# Designing a nanobody against an Up-regulated in Daf-2 domain-containing protein

The target, a bacterial Up-regulated in Daf-2 domain-containing protein or one domain of it: MTDHTGHVKVENKWGTPIASIFLRHRRGNEESKEESTTFINIPNNEKTENMDFTYTTGAASPFDYWWIKFVTSAGVTFTCKDNFYCSVDSDDNGYVTIKLNGDDEQMYVNFSHSSGCKCSLKKE

The starting nanobody, with both chains numbered sequentially: EVQLVESGGGQVETGGSLRLSCQASGSTSDIDVMAWFRQRPGKEREFVATILLKNGYTTYGSSVKGRFTISRDNAKSTVYLQMNSLKPEDTAVYYCYAFTRYGNSWGQGTQVTVSS

Predicted structure:
Amino acid sequence: MTDHTGHVKVENKWGTPIASIFLRHRRGNEESKEESTTFINIPNNEKTENMDFTYTTGAASPFDYWWIKFVTSAGVTFTCKDNFYCSVDSDDNGYVTIKLNGDDEQMYVNFSHSSGCKCSLKKE
Amino acid sequence: EVQLVESGGGQVETGGSLRLSCQASGSTSDIDVMAWFRQRPGKEREFVATILLKNGYTTYGSSVKGRFTISRDNAKSTVYLQMNSLKPEDTAVYYCYAFTRYGNSWGQGTQVTVSS
């Protein structure tokens, strides 16, 4: 197993400005192996700065778990399920974009090479 | 769990000033962002101002930038909204909001009325 430094940012494709985003990454969904940050004031069609995180590749490596919660400029909060995973692969360059897509209310996790994943976003 | 209590609303003439306060209690160490939202008559709720508590970084809605200032007193778990150069379109119920990883909390709101 090999540890890497990853860089993740959030892209606001919700259709409105987002007032705050809480983003969390965990390896193996373990609290002791988590990174998190809060971004504020993300205009529609804009991207946040990067949050650094650690990911592991190779045999028996833990999965990458992603969790997000955000509030729109209208005060509506959305979140995803707590156990969603989408792992960065050894062929990826470690740059991850999470797209918050308002048209279908999905979170898309996108990688440089490997296939990404999606997860539903629900009002909280 | 976080509870929020707003105060400082009232009636003021155009061009006047008001200062709103929001006192947080409960699990206040869990709060990432304090914010103000408002709901003008017949409109949907809209963002006014945020403050990121870990570093004090602030942002504002375009309609209030330059006139309103959000600030905090960490020792009292209190956030303020200084509202200057008030206009009739600032008439609204103003809501304090706390954003945490565990949940969201809203105050009950305080009425601000700006007369011509």

Nothing here is measured: every structure and outcome is a computed prediction.

## The CDR2 loop

Q: Step 1 is K54N. Binder K54 only grazes target T37. Does it matter?

A: The swap brings a predicted loss. N54 finds no lasting partner, while binder D32 lets go of target T38 and binder V33 of target I40. The cost may come indirectly, from a shift in neighbouring CDR1.

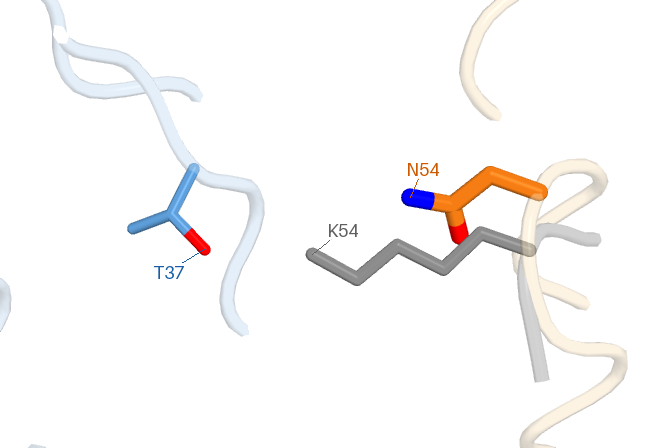
K54N beside target T37, with the old side chain gray, the new one orange and target residues blue. In every panel, a dashed line is a polar contact in that particular model; only those that persist from model to model count as bonds in the text.

Q: Step 2 is L52Y+T59D. Binder L52 rests on target T38 and I40, and binder T59 on target I40 and N41. What happens?

A: The predicted loss is large. Y52 keeps T38 and D59 hydrogen-bonds to N41, but both leave I40. Binder T50 reaches I40 instead, and binder V33 meets T38. Disturbing the nonpolar cover of I40 is a plausible cause, though neither swap can be singled out.

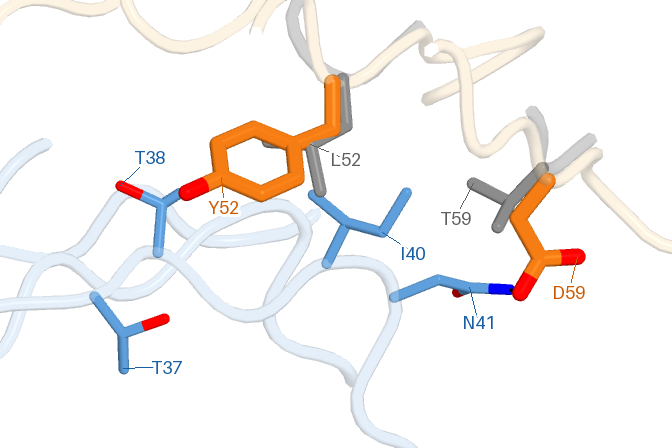
L52Y+T59D with target T37, T38, I40 and N41.

## CDR3 and its neighbours

Q: Binder R101 lies against target F22, forms a salt bridge with target E34 and hydrogen-bonds to target S36. How does step 3, R101M, fare?

A: It gives a predicted loss. Methionine still reaches F22 but cannot replace either polar link, which probably explains the result. Framework contacts also shift, and binder D32 releases target T38.

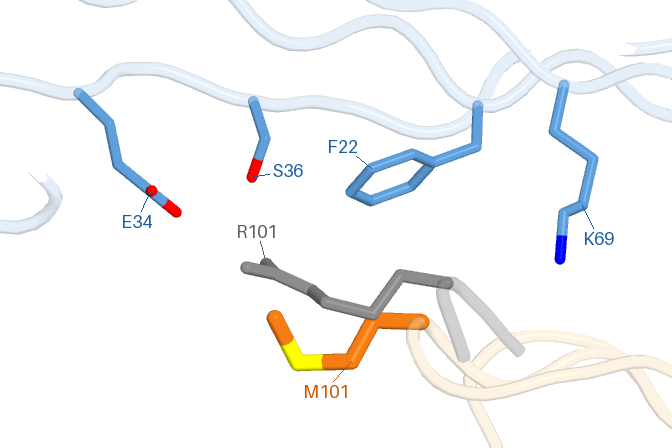
R101M among target F22, E34, S36 and K69.

Q: Step 4 is Y97R+G103N. Binder Y97 touches target V71 and hydrogen-bonds to target T77, while the backbone of binder G103 bonds to target K69. What follows?

A: A large predicted loss follows, with no reliable placement of the binder. Arginine may be a poor substitute for a ring beside nonpolar V71, but the two swaps cannot be separated.

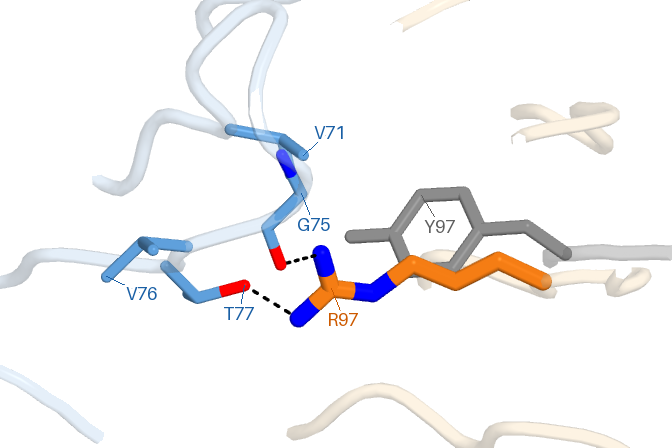
Y97R near target V71, G75, V76 and T77.

Q: Step 5 is Y57W+G103L. Binder Y57 sits against target I40, and binder G103 has its backbone bond to target K69. How do larger side chains do?

A: They produce a predicted gain, and both enter the baseline. L103 keeps the backbone bond, but W57 only brushes I40. Binder N104 loses its bond to target T77, and binder R101 nears the like-charged target R24. These contacts do not explain the gain, and neither swap can claim it alone.

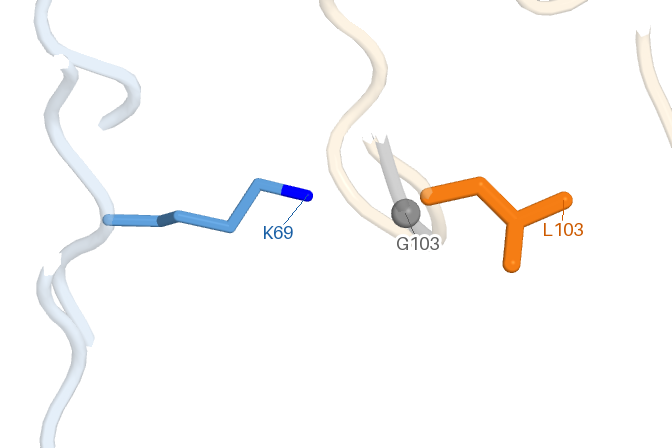
G103L next to target K69.

Q: Step 6 is F99Y+Y102I. Binder F99 nestles among target S20, I21, F22, T38, K69, F70 and V71, whereas binder Y102 just skims K69. What is the effect?

A: The model predicts a large loss. Y99 hydrogen-bonds to the backbone of F22 and K69, but its packing shrinks to those residues. I102 remains marginal. The added hydroxyl probably unseats the ring, although Y102I may contribute.

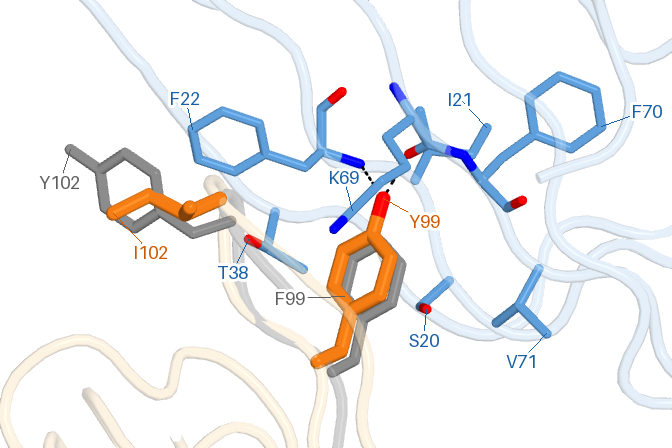
F99Y+Y102I with target S20, I21, F22, T38, K69, F70 and V71.

Q: Step 7 is F99D+N104H. Binder F99 fills that same site, and binder N104 now touches target T77 and hydrogen-bonds to target K69 and E124. Where does this lead?

A: It leads to a predicted loss. D99 forms a salt bridge with K69 but gives up the ring's packing, and H104 keeps only the T77 contact. The charge pair seems unable to repay what the two positions surrender.

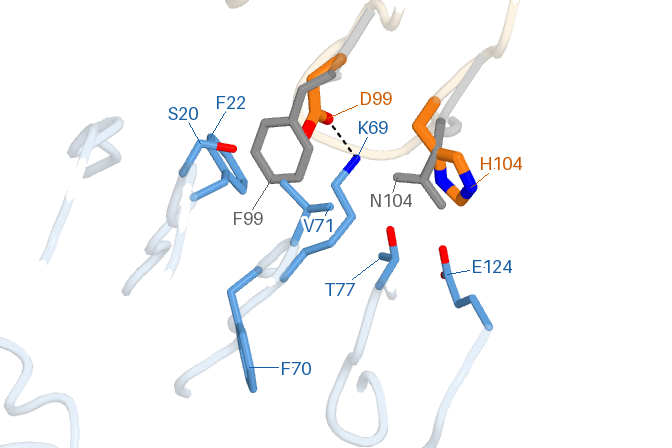
F99D+N104H with target F22, K69, V71, T77 and E124 among the surrounding residues.

## CDR1 and the surface around target F22 and I40

Q: Step 8 is V33Q+T59L. Binder V33 and T59 both touch target I40, and T59 also meets target N41. How does the pair do?

A: The result is a large predicted loss, and the model cannot settle on a bound arrangement. Both new side chains are longer and might crowd I40, but that is conjecture.

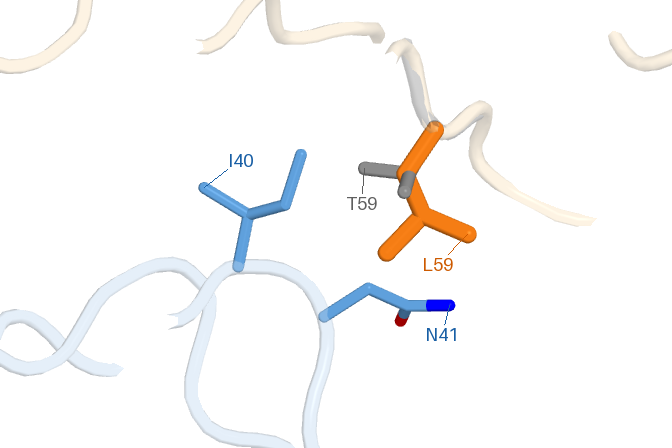
T59L near target I40 and N41, with the variant overlaid on the earlier design's pose.

Q: Step 9 is D32Y+T100D. Binder D32 touches and hydrogen-bonds to target T38, and binder T100 bonds to target K69 through its backbone. What changes?

A: The design takes a predicted loss. D100 preserves the backbone bond, but Y32 has no stable partner, and binder F99 slips off T38. Giving up the D32 bond with nothing in its place may contribute, as may the new charge at 100.

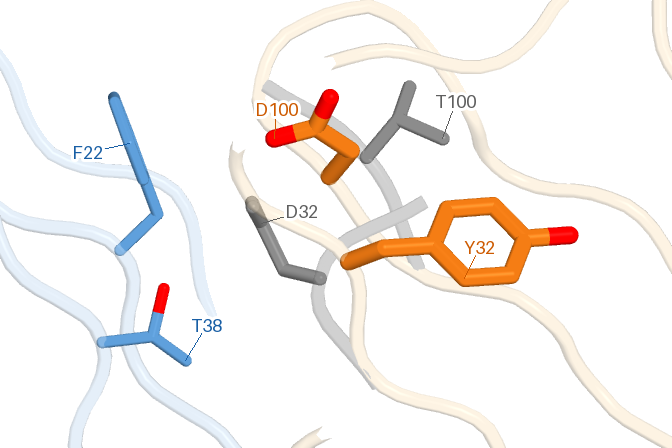
D32Y+T100D with target F22 and T38.

Q: Step 10 is D32L alone, again replacing the aspartate that bonds to target T38. What comes of it?

A: This is a predicted gain, and L32 joins the baseline. Leucine leaves T38 and settles against target F22, where a nonpolar side chain plausibly earns more than the old hydrogen bond did. CDR3 adjusts too: the backbone bond to target K69 passes from binder L103 to Y102, binder N104 regains target T77, and binder F99 leaves T38.

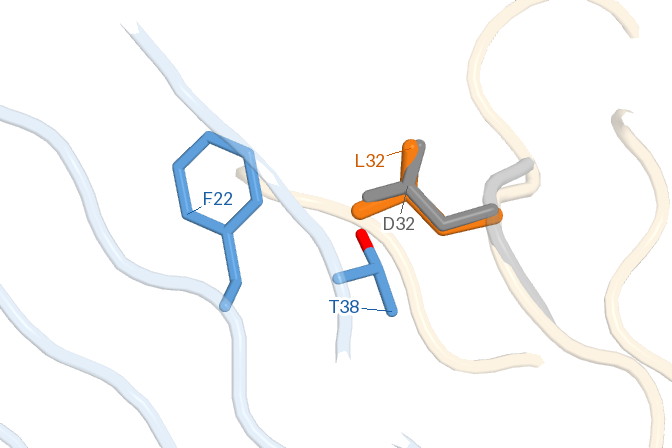
D32L between target F22 and T38.

## Across the three loops

Q: Step 11 is G56D. Binder G56 has no regular contact with the target. Does a charge here register?

A: The prediction is essentially unchanged, so the baseline stays. D56 also stays clear of the target, which probably explains the tolerance, although binder F47 loses touch with target A19.

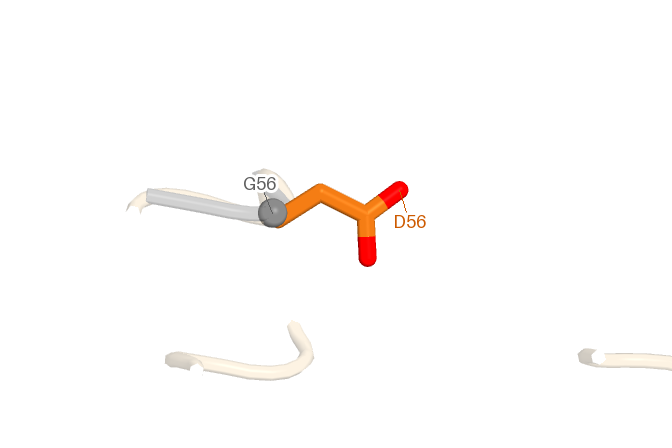
G56D, with no target residue near enough to draw.

Q: Step 12 is V33I+F99I+N104D. Binder V33 touches target I40, binder F99 sits between target F22 and V71, and binder N104 bonds to target K69 and T77. What results?

A: A large loss is predicted, with no trustworthy pose. Branched isoleucine may be unable to fill a site suited to a flat ring, though any of the three swaps could be responsible.

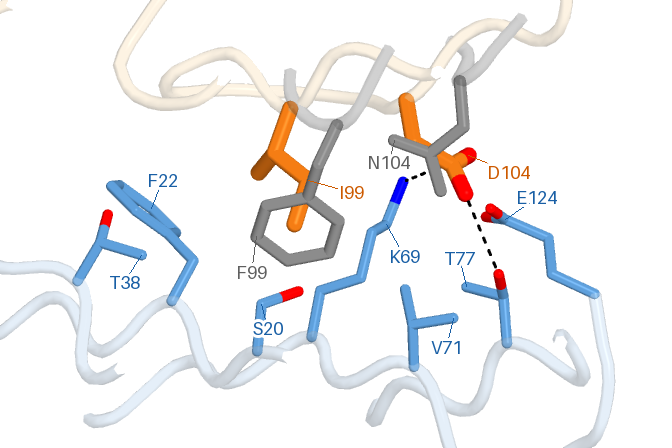
F99I+N104D with target S20, F22, T38, K69, V71, T77 and E124.

Q: Step 13 is L32Y. Binder L32 leans on target F22. How does an aromatic ring compare?

A: It causes a large predicted loss. Y32 still meets F22, but binder V33 and L52 both lose target I40, and binder F37 loses target S73. Tyrosine is probably too bulky to sit here without displacing other contacts, which may also bear on step 9.

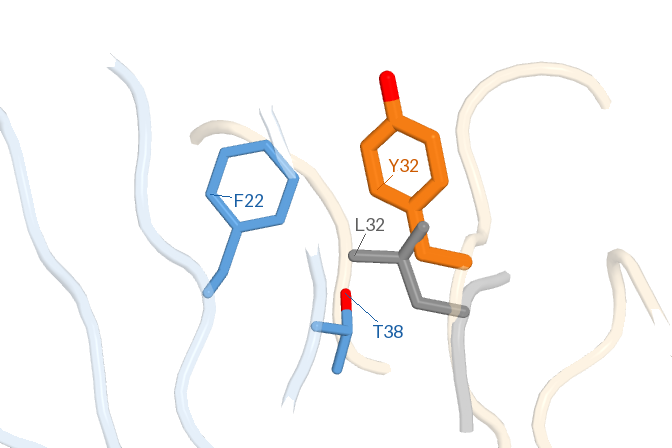
L32Y beside target F22 and T38.

Q: Step 14 is L32Y+L52Y, replacing the binder leucines that touch target F22 and target T38 and I40, respectively. How do they behave together?

A: Again the predicted loss is large, and no dependable pose emerges. L32Y is enough for a large loss by itself, so this says little about L52Y except that it offers no rescue.

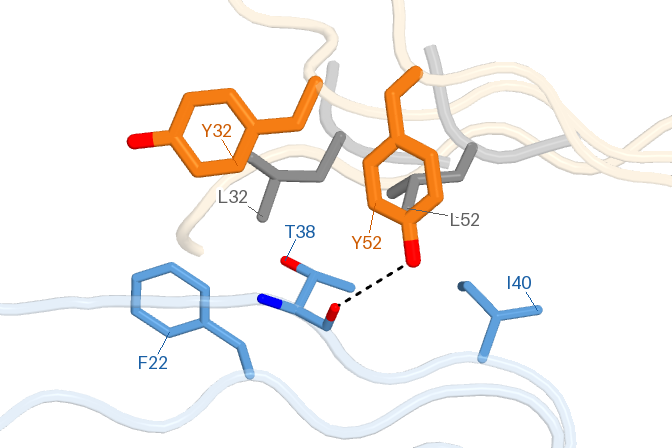
L32Y+L52Y with target F22, T38 and I40.

Q: Step 15 is L52S+F99Q. Binder L52 covers target T38 and I40, and binder F99 occupies the site between target F22 and V71. What do polar side chains do?

A: They bring a large predicted loss and leave the binder's position uncertain. Removing nonpolar surface from two contact patches at once is the likely cause.

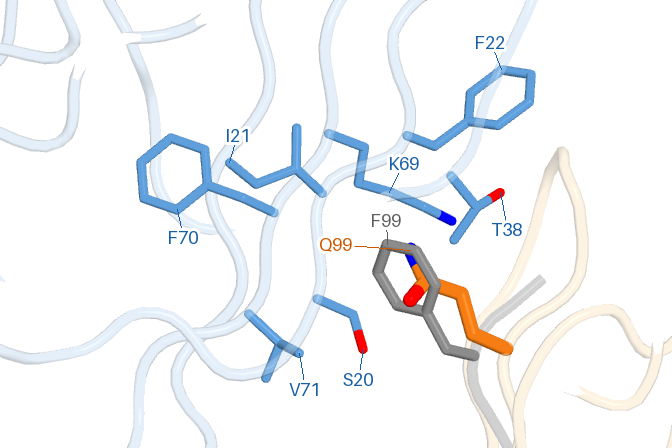
F99Q, overlaid on the earlier design's pose, amid target S20, I21, F22, T38, K69, F70 and V71.

Q: Step 16 is Y102P. Binder Y102 hydrogen-bonds to target K69 through its backbone. How does proline fare?

A: The outcome is a large predicted loss. The backbone bond survives, yet binder V33 and L52 lose target I40, and binder F37 loses target A74. Proline's rigidity may reshape CDR3 and tilt the binder, or the tyrosine ring may have supported the loop.

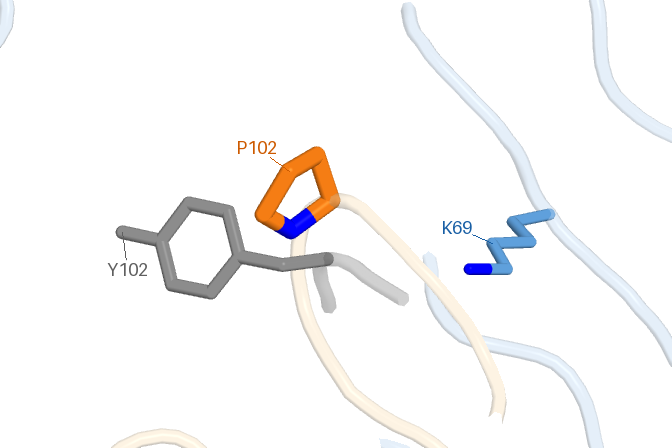
Y102P next to target K69.

Q: Step 17 is G56D+W57R+N104S. Binder G56 is clear of the target, binder W57 brushes target I40, and binder N104 bonds to target K69 and T77. What do they do together?

A: They yield a predicted gain and become the baseline. R57 lies against I40, presumably using its long carbon stem. S104 keeps the K69 bond and adds a backbone bond with target E124, which binder L103 now touches too. Binder R101 moves away from target R24. D56 remains out of contact and was neutral alone, so the gain likely involves the other swaps, in unknown shares.

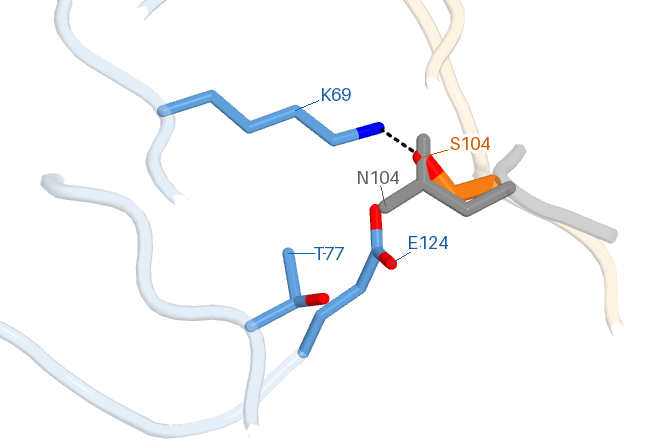
N104S with target K69, T77 and E124.

## The whole interface

The best design carries D32L+G56D+Y57R+G103L+N104S, a large predicted gain over the start, with a confidently modelled interface.

Its sequence: EVQLVESGGGQVETGGSLRLSCQASGSTSDILVMAWFRQRPGKEREFVATILLKNDRTTYGSSVKGRFTISRDNAKSTVYLQMNSLKPEDTAVYYCYAFTRYLSSWGQGTQVTVSS

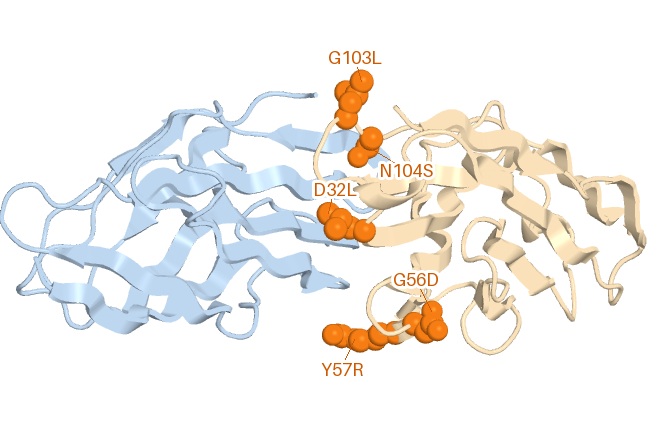
The final complex, with the target pale blue, the binder pale orange and side chains that differ from the start as orange spheres.

The predictions favor phenylalanine at binder 99, between target F22 and V71. Every replacement accompanies a loss, though always alongside other swaps. Target F22 also suits a medium-sized nonpolar residue at binder 32, namely leucine. Binder 101 does better with arginine, which pairs with target E34 despite nearby R26, than with methionine.

Around target I40, the favored set is binder L52, T59 and R57. Target K69 takes hydrogen bonds from the backbone of binder T100 and Y102 and from the small, polar S104, while binder L103 meets target E124. The aromatic binder residues F37, F47, Y97 and W106 cover the target surface formed by A19, V71, S73 to G75 and T77. Of these, only Y97 is varied here.

The predictions argue against tyrosine at binder 32, proline at 102 and asparagine at 54, and against loosening the cover over target I40. A new hydrogen bond or salt bridge is a poor bet here when it costs close nonpolar packing.